Engineer: The target is a DUF4440 domain-containing protein from Bacteroidota: MRMRTLIPAITLGGLALCWSSCSTPATEAAVPAVDMAVLTAQIQAMEDAYATAAIAKDPDAVMAYYADDVVSYAREKAPAQGKPALRQRLAEQMAKDTIGIKPTFKVLELFVGNDHVTEIGSWTDADPAGTVVDHGTYFSVFRKNGDTWQCIRDISVSETPKEAAKDTAAVAGS

The starting design is a 63-residue minibinder: VELDPEAVEDSVEGFDAYMRAVLNDDDDDGGDGDDPYYRERRIAESLRRLADFMRRRAAELAR

Predicted starting complex, target first:
């Protein structure tokens, strides 16, 4: 509830739940003890937090998604290696957004490996009116860190036809 | 491009090798002057094929 119910309806504990994973163990057990519904909810909460930070144009908050040793691949330039380089790239992309783009991320598939989880997801960029101006797919690779996951690799690609994508030159998929 | 999608599931190094192969294979068609977006579409298609492969593997393992 926007103005009245938001305070008393916080019984959902939504924001606290988004930060803390469920009771997923901290141990890196590659055994099939992984609850996929719990893992999916946990990763989706991390994507929602990323989206919130990106909408706020807060690159420090976005960095909470990433491990210190992240390598973030890009289609047109060398990968950003490490948080300082990635933070700078994201801050520059955020500064180019004069429209106020609102990204959304959706977990589509998760693949549990020995010591990492690979996600395939979809992203959508909408303008403030809710019109989708760009969309695509991303891969994120996560390593377990205690009770949480941290992204160590990612790449995204636009699937918007190129002729239409020209009109959104101010938005770099932030 | 000789891509190994199974290596992507096995290790992060496999993911890195896949990404480097996709991103550095930008001269396999010297005629991209006719289509200025050819490289971008080729990369997107390679990533879609990776996604399709991984989805098929996951479906087989879940049976």
């Amino acid at each position: 509830m926007r103005m009245r119910t938001l305070i008393p309806a916080i019984t959902l504990g939504g924001l606290a739940l988004c930060w803390s994973s469920c009771s997923t163990p901290a141990t890196e057990a590659a055994v099939p003890a992984v609850d996929m519904a719990v893992l999916t909810a946990q990763i989706q909460a991390m994507e929602d937090a990323y989206a919130t930070a990106a909408i706020a144009k807060d690159p420090d908050a976005v960095m909470a998604y990433y491990a210190d040793d992240v390598v973030s691949y890009a289609r047109e330039k060398a990968p950003a290696q490490g948080k300082p380089a990635l933070r700078q790239r994201l801050a520059e992309q955020m500064a180019k957004d004069t429209i106020g783009i609102k990204p959304t991320f959706k977990v589509l598939e998760l693949f549990v490996g020995n010591d990492h989880v690979t996600e395939i997801g979809s992203w959508t960029d909408a303008d403030p009116a809710g019109t989708v101006v760009d969309h695509g797919t991303y891969f994120s690779v996560f390593r377990k860190n205690g009770d949480t996951w941290q992204c160590i690799r990612d790449i995204s690609v636009s699937e918007t036809p190129k002729e239409a994508a020209k009109d959104t030159a101010a938005v770099a998929g932030s | 491009v000789e891509l190994d999608p199974e290596a992507v599931e096995d290790s992060v190094e496999g993911f890195d090798a896949y990404m480097r192969a996709v991103l550095n294979d930008d001269d396999d068609d010297g005629g991209d002057g006719d289509d200025p977006y050819y490289r971008e579409r080729r990369i997107a298609e390679s990533l879609r094929r990776l996604a399709d492969f991984m989805r098929r593997r996951a479906a087989e393992l879940a049976r």

Where does it sit?

Analyst: Mainly on the target's strands. The binder's second helix lies against target Tyr73, Phe139, Val141, Arg153 and Ile155. Its third runs from target Arg75 and Lys162, past Val157 and Phe139, to Phe111 and Glu109. All the structures and binding effects here are computed predictions rather than measurements.

Engineer: The starting design is our running best. Should the L47Q mutant bind worse?

Analyst: Yes, it is predicted to bind worse. Binder Leu47 rests on target Phe139, Ile155 and Val157. Glutamine keeps Val157 and hydrogen-bonds to Arg75 but leaves the other two, and binder Arg39 loses its bond to the Arg75 backbone. A polar amide probably suits this greasy patch poorly.

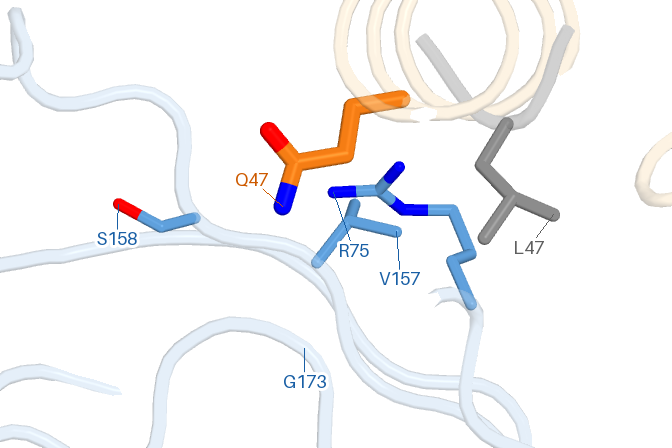
L47Q near target Arg75, Val157 and Ser158, with the old binder laid onto the new pose; close-ups show old side chains gray, new ones orange and target residues blue. Each close-up shows one of several predicted models, with close polar atoms joined by dashes; the text counts only contacts that most of the models share.

Engineer: Would D16L with L47A make the binder better?

Analyst: Probably not; it looks far worse, with no reliable binding arrangement predicted. Leucine cannot reproduce binder Asp16's hydrogen bond to target Tyr73 or its salt bridge with Arg153, and alanine fills less of Leu47's space. Either loss could be responsible.

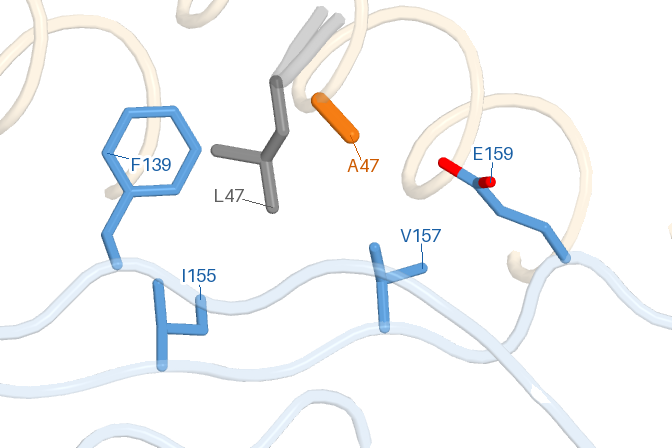
L47A laid onto the earlier pose, beside target Phe139, Ile155, Val157 and Glu159.

Engineer: Does combining S11Q, M19H and A44L represent an improvement?

Analyst: No, a large predicted regression, again without a dependable placement. Binder Met19 lies against target Tyr73 and Ile155, while Ser11 only grazes His116 and Ala44 only grazes Val157. Histidine may be too polar, or leucine too bulky, but the effects cannot be separated.

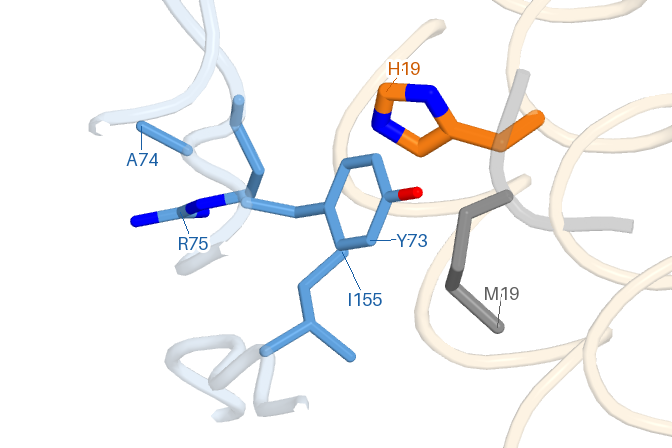
M19H laid onto the earlier pose, beside target Tyr73, Ala74, Arg75 and Ile155.

Engineer: Hypothetically, would Y37E make binding worse or better?

Analyst: Neither, by prediction, so it is not kept. Binder Tyr37 leans on target Lys162. The binder repositions, and glutamate merely brushes Lys162 through Ala165, suggesting that the ring contributes little.

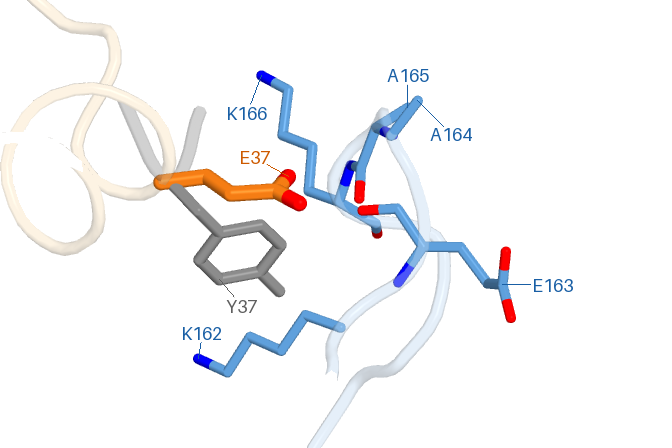
Y37E near target Lys162 through Lys166, with the old binder laid onto the new pose.

Engineer: If we swap in F15M, D16S and Y37R, does the binder hold on any differently?

Analyst: Yes, it is expected to lose some hold. Binder Phe15 spans target Tyr73, Phe139, Val141 and Arg153; methionine reaches only His116 and Val141. Ser16 hydrogen-bonds to Tyr73 and Arg153 but cannot form a salt bridge, and Arg37 stays against Lys162. The binder moves, gaining some contacts but losing the Arg39 backbone bond and Glu40's salt bridge with target Lys162. No single edit can be blamed.

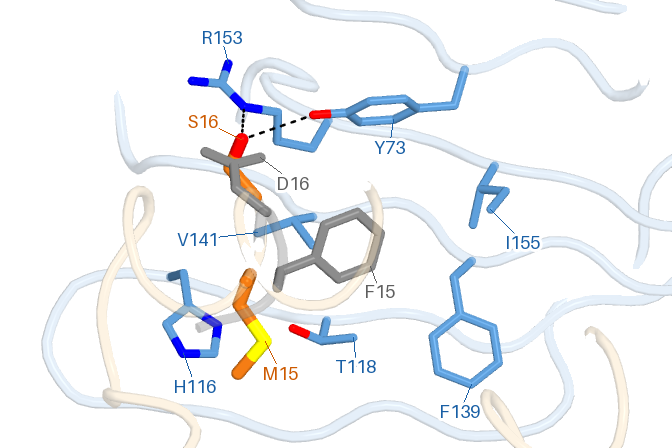
F15M and D16S among target Tyr73, His116, Phe139, Val141 and Arg153.

Engineer: Should the A58R mutant bind worse than the running best?

Analyst: No, it should bind better, according to the prediction, and becomes the running best. Binder Ala58 touches only target Phe111. Arginine keeps that contact and adds a salt bridge with Glu109 and a hydrogen bond to the Leu110 backbone. Its long stem and charged tip seem to suit an aromatic ring beside an acid, even though binder Glu40 loses its bridge to target Lys162.

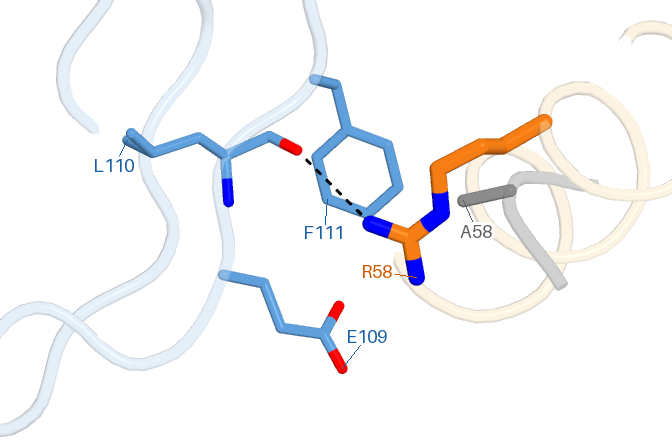
A58R beside target Glu109, Leu110 and Phe111.

Engineer: Would F15W make the binder better?

Analyst: Probably not; the modelled binding is worse. Tryptophan keeps target Phe139 and Val141 and hydrogen-bonds to Thr118, but gives up Tyr73 and Arg153. The larger ring apparently fits less well, despite the added bond.

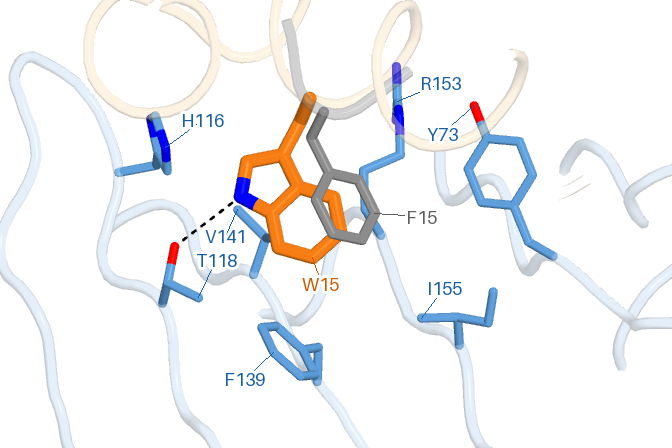
F15W among target Tyr73, Thr118, Phe139, Val141 and Arg153.

Engineer: Does I43M with R63Q represent an improvement?

Analyst: No; predicted binding is neither better nor worse, and neither edit is kept. Binder Ile43 touches target Arg75, and methionine extends to Ile155 and Val157 too. Binder position 63 has no lasting target contact either way. Touching more residues does not necessarily help.

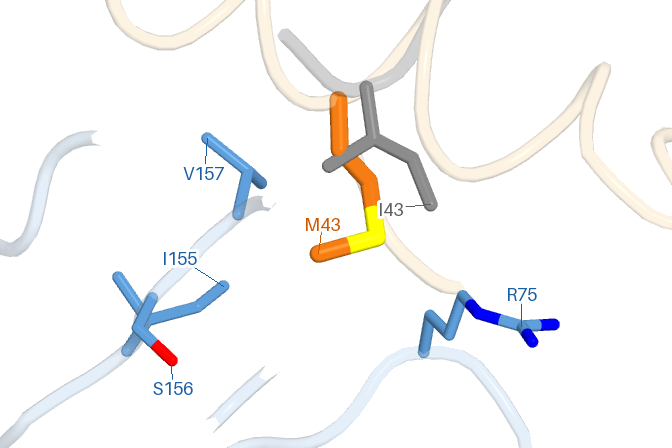
I43M beside target Arg75, Ile155, Ser156 and Val157.

Engineer: Would V8A with M19I make binding worse or better?

Analyst: Better, as computed, and both edits join the running best. Binder position 8 stays clear of the target, while Ile19 meets Tyr73 and Ile155 just as methionine does. Binder Glu9 gains a backbone hydrogen bond to target His116, and binder Arg20 bonds to Tyr73. However, Phe15 loses Tyr73 and Arg58 its Leu110 bond. The stiffer isoleucine may seat the helix differently, but neither edit is tested alone.

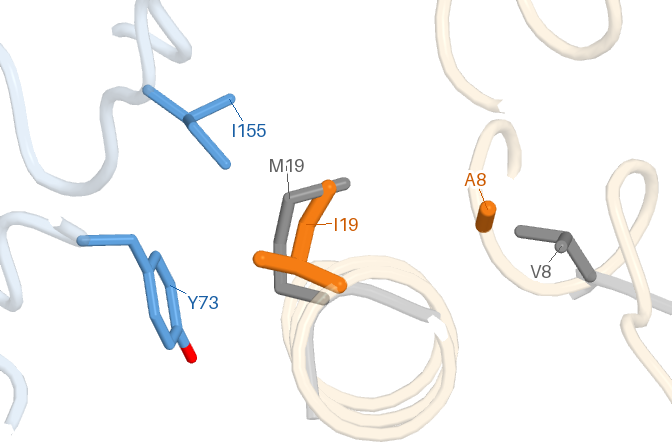
M19I and V8A, with target Tyr73 and Ile155.

Engineer: With R20L, Y37E and I43L swapped in, does the binder hold on differently?

Analyst: Yes, it is predicted to hold on better, and all three edits enter the running best. Binder Leu20 gives up arginine's hydrogen bond but stays against target Tyr73. Glu37 still meets Lys162, Leu43 keeps Arg75 while trading Val157 for Ile155, and binder Arg39 now reaches target Lys77. Less positive charge may help near this basic surface. Y37E was neutral alone in an earlier design, but the credit here belongs to the set.

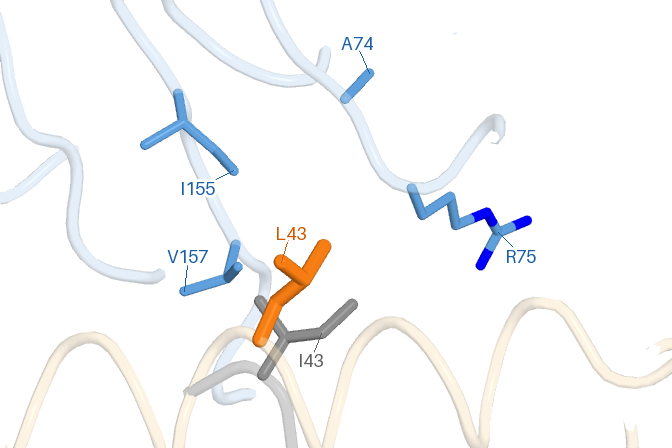
I43L beside target Ala74, Arg75, Ile155 and Val157.

Engineer: Should the R58I mutant bind worse than the running best?

Analyst: Yes, far worse in the prediction. Isoleucine loses the salt bridge with target Glu109 and hardly reaches Phe111. The binder slips, dropping its His116 bond and the Arg39 contact with Lys77, while Arg39 comes near the like-charged target Arg75. Arginine's reach and charge probably help fix the whole helix in place.

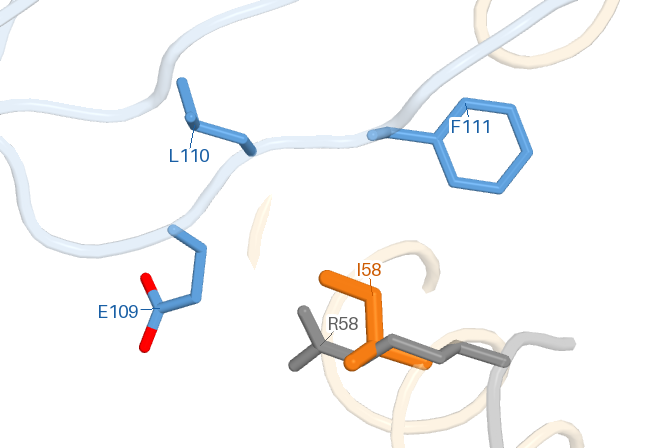
R58I beside target Glu109, Leu110 and Phe111.

Engineer: Would D26L with E37K make the binder better?

Analyst: Probably not; it is predicted to be worse. Binder Asp26 forms a salt bridge with target Lys77, whereas leucine lies against Arg75. Lys37 remains beside target Lys162, the binder shifts, and its Arg39 leaves Lys77. Both edits remove negative charge near target lysines, which plausibly hurts, though their shares are unknown.

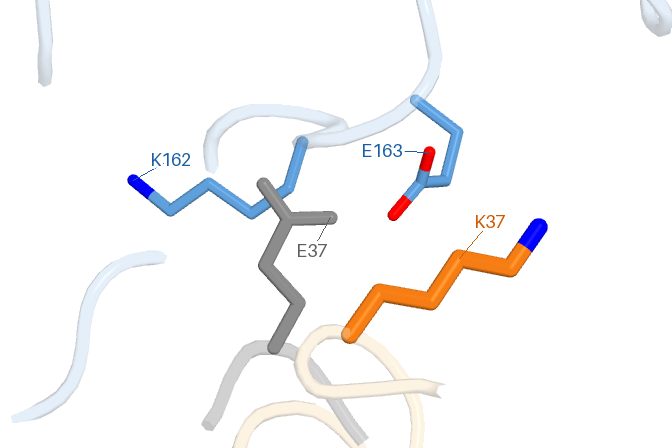
E37K near target Lys162 and Glu163, with the old binder laid onto the new pose.

Engineer: Does D10K with L23D represent an improvement?

Analyst: No, a large computed regression, with no trustworthy bound structure. Binder Asp10 only skims target His116, while Leu23 rests against Arg75. An acid near arginine sounds attractive, but it sacrifices a nonpolar contact. That could be the cause, as could the charge reversal at binder position 10.

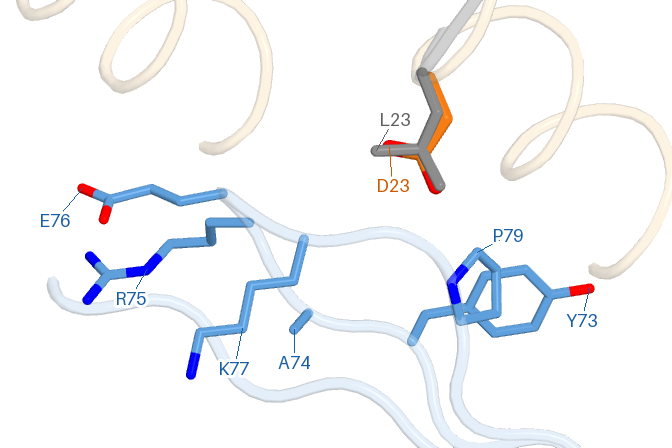
L23D near target Tyr73, Arg75, Glu76 and Lys77.

Engineer: Hypothetically, would L47F make binding worse or better?

Analyst: Much worse, the prediction says. Phenylalanine meets the same target Phe139, Ile155 and Val157, but the binder is displaced. Its Arg58 regains the Leu110 bond, while its Glu9 loses His116, Arg39 loses Lys77 and Ala44 loses Val157. The ring is probably too bulky. Together with L47Q, this suggests that both size and nonpolar character matter here.

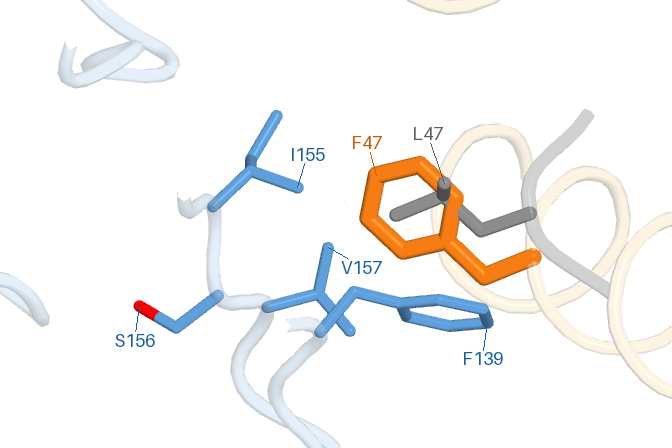
L47F beside target Phe139, Ile155, Ser156 and Val157.

Engineer: If we swap in R58W, does the binder hold on any differently?

Analyst: Yes, its predicted hold is far weaker. Tryptophan lies against target Met36, Phe111 and Val112 but cannot form the salt bridge with Glu109. Binder Met54 also loses target Ile120, and binder Arg39 loses Lys77. As with isoleucine, nonpolar surface seems a poor substitute for the charge pair.

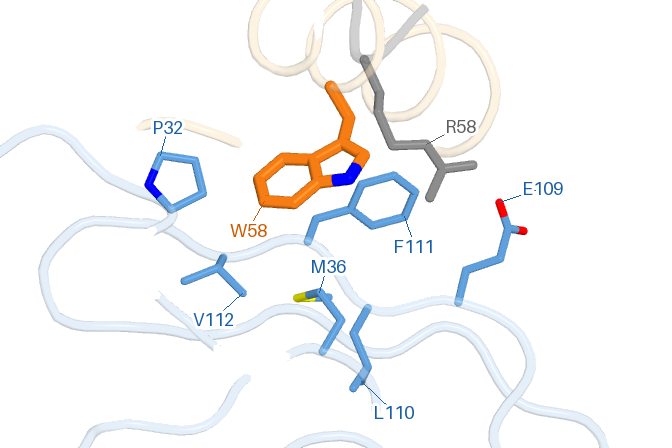
R58W near target Met36, Glu109, Phe111 and Val112.

Engineer: Should the mutant with E9S, E40D and L43F bind worse than the running best?

Analyst: Yes, it is expected to bind worse. Binder Ser9 lacks the backbone bond to target His116, though Asp10 picks one up. The shorter Asp40 keeps Glu40's salt bridge with target Arg75 but loses Val157 and the hydrogen bond to the Ser158 backbone. Phe43 adds Val157, yet in the altered arrangement binder Ala44 loses that residue and Leu47 loses Ile155. Short reach and crowding may both contribute.

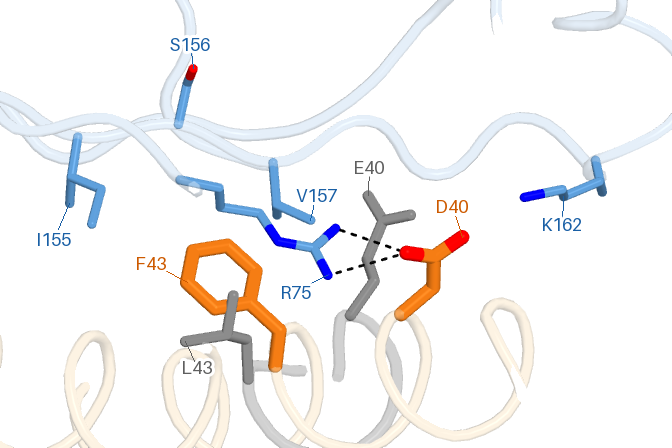
E40D and L43F near target Arg75, Ile155 and Val157, with the old binder laid onto the new pose.

Engineer: Would E40F make the binder better?

Analyst: Probably not; it looks worse in the prediction. Phenylalanine still touches target Arg75, Val157 and Ser158, but forms neither the salt bridge nor the backbone hydrogen bond, and binder Arg39 leaves Lys77. This lone edit suggests that glutamate's carboxylate matters beyond filling space.

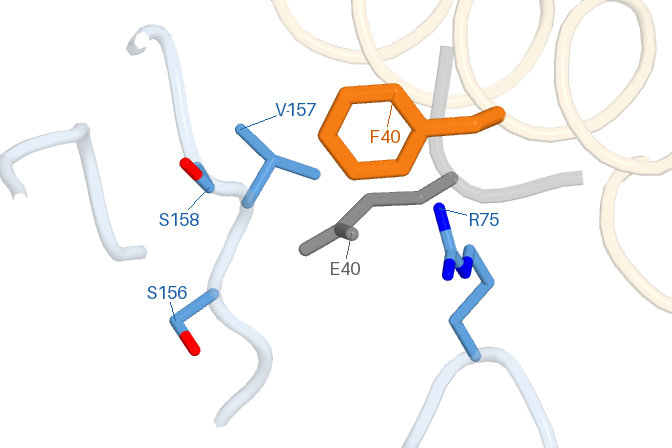
E40F beside target Arg75, Ser156, Val157 and Ser158.

Engineer: Does I19N with E40M represent an improvement?

Analyst: No, a large predicted regression. Binder Asn19 keeps target Tyr73 but loses Ile155. Met40 touches Arg75 and Val157 without either of glutamate's polar bonds. New contacts from binder Asp16 to Tyr73 and Leu20 to Pro79 do not appear to compensate. Each edit plausibly mismatches its surroundings, but neither is isolated.

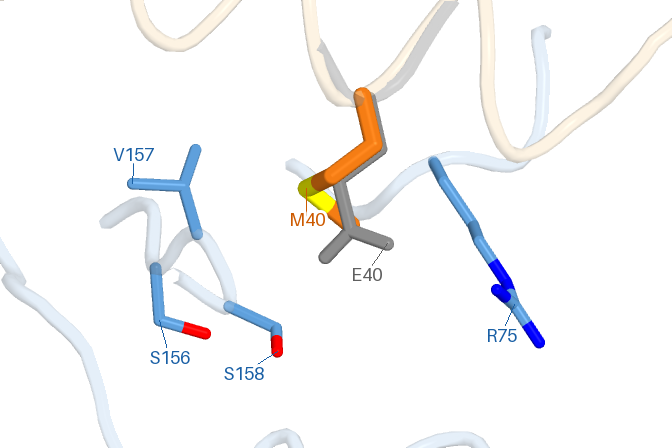
E40M beside target Arg75, Ser156, Val157 and Ser158.

Engineer: Would F15L, P36R and R58H together make binding worse or better?

Analyst: Far worse, as predicted, and no convincing complex emerges. Leucine removes binder Phe15's ring from beside target Phe139. Arginine replaces binder Pro36, which touches the positive target Arg75. Histidine is shorter than Arg58 and mostly uncharged, so it is a poor partner for Glu109. Any of these could contribute.

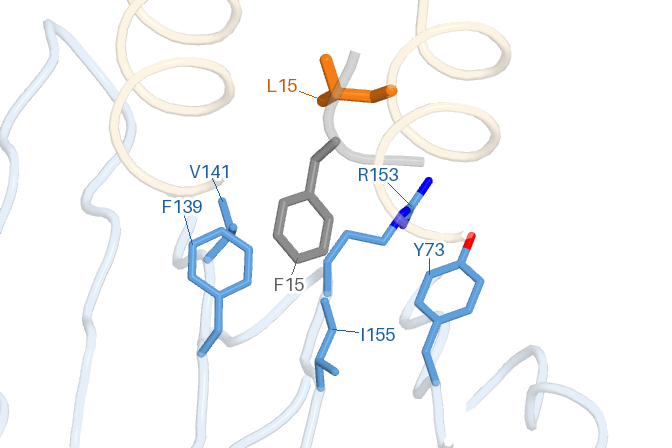
F15L among target Tyr73, Phe139, Val141, Arg153 and Ile155.

Engineer: Which design comes out best overall?

Analyst: The one carrying V8A, M19I, R20L, Y37E, I43L and A58R. It is predicted to bind far better than the start, with a confidently modelled interface: VELDPEAAEDSVEGFDAYILAVLNDDDDDGGDGDDPEYRERRLAESLRRLADFMRRRRAELAR

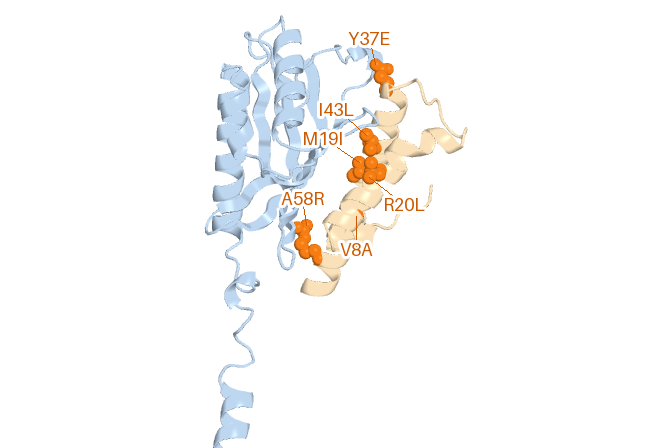
The whole final complex, with the target pale blue, the binder pale orange and side chains that differ from the start as orange spheres.

Engineer: So what does this target want from a binder?

Analyst: The predictions favor a closely fitted nonpolar center with charge pairs around it. Single edits give the clearest support for four binder positions. These are Phe15 against target Phe139, Val141 and Tyr73; Leu47 against Phe139, Ile155 and Val157; Glu40 bonding to Arg75 and the Ser158 backbone; and Arg58 pairing with Glu109 beside Phe111.

Combined edits give weaker support for nonpolar binder residues at 19, 20, 23 and 43, for Asp16 facing target Tyr73 and Arg153, and for acids at binder positions 26 and 37, near the target's lysines. Binder Val12, Leu50, Met54 and Arg55 also line the interface but are untested.

The predictions argue against larger rings at binder positions 15 and 47, a polar side chain at 47, and nonpolar replacements for the charges at 40 and 58. More tentatively, they disfavor polar residues at 19 and 23 and added positive charge near target Arg75, Lys77 and Lys162.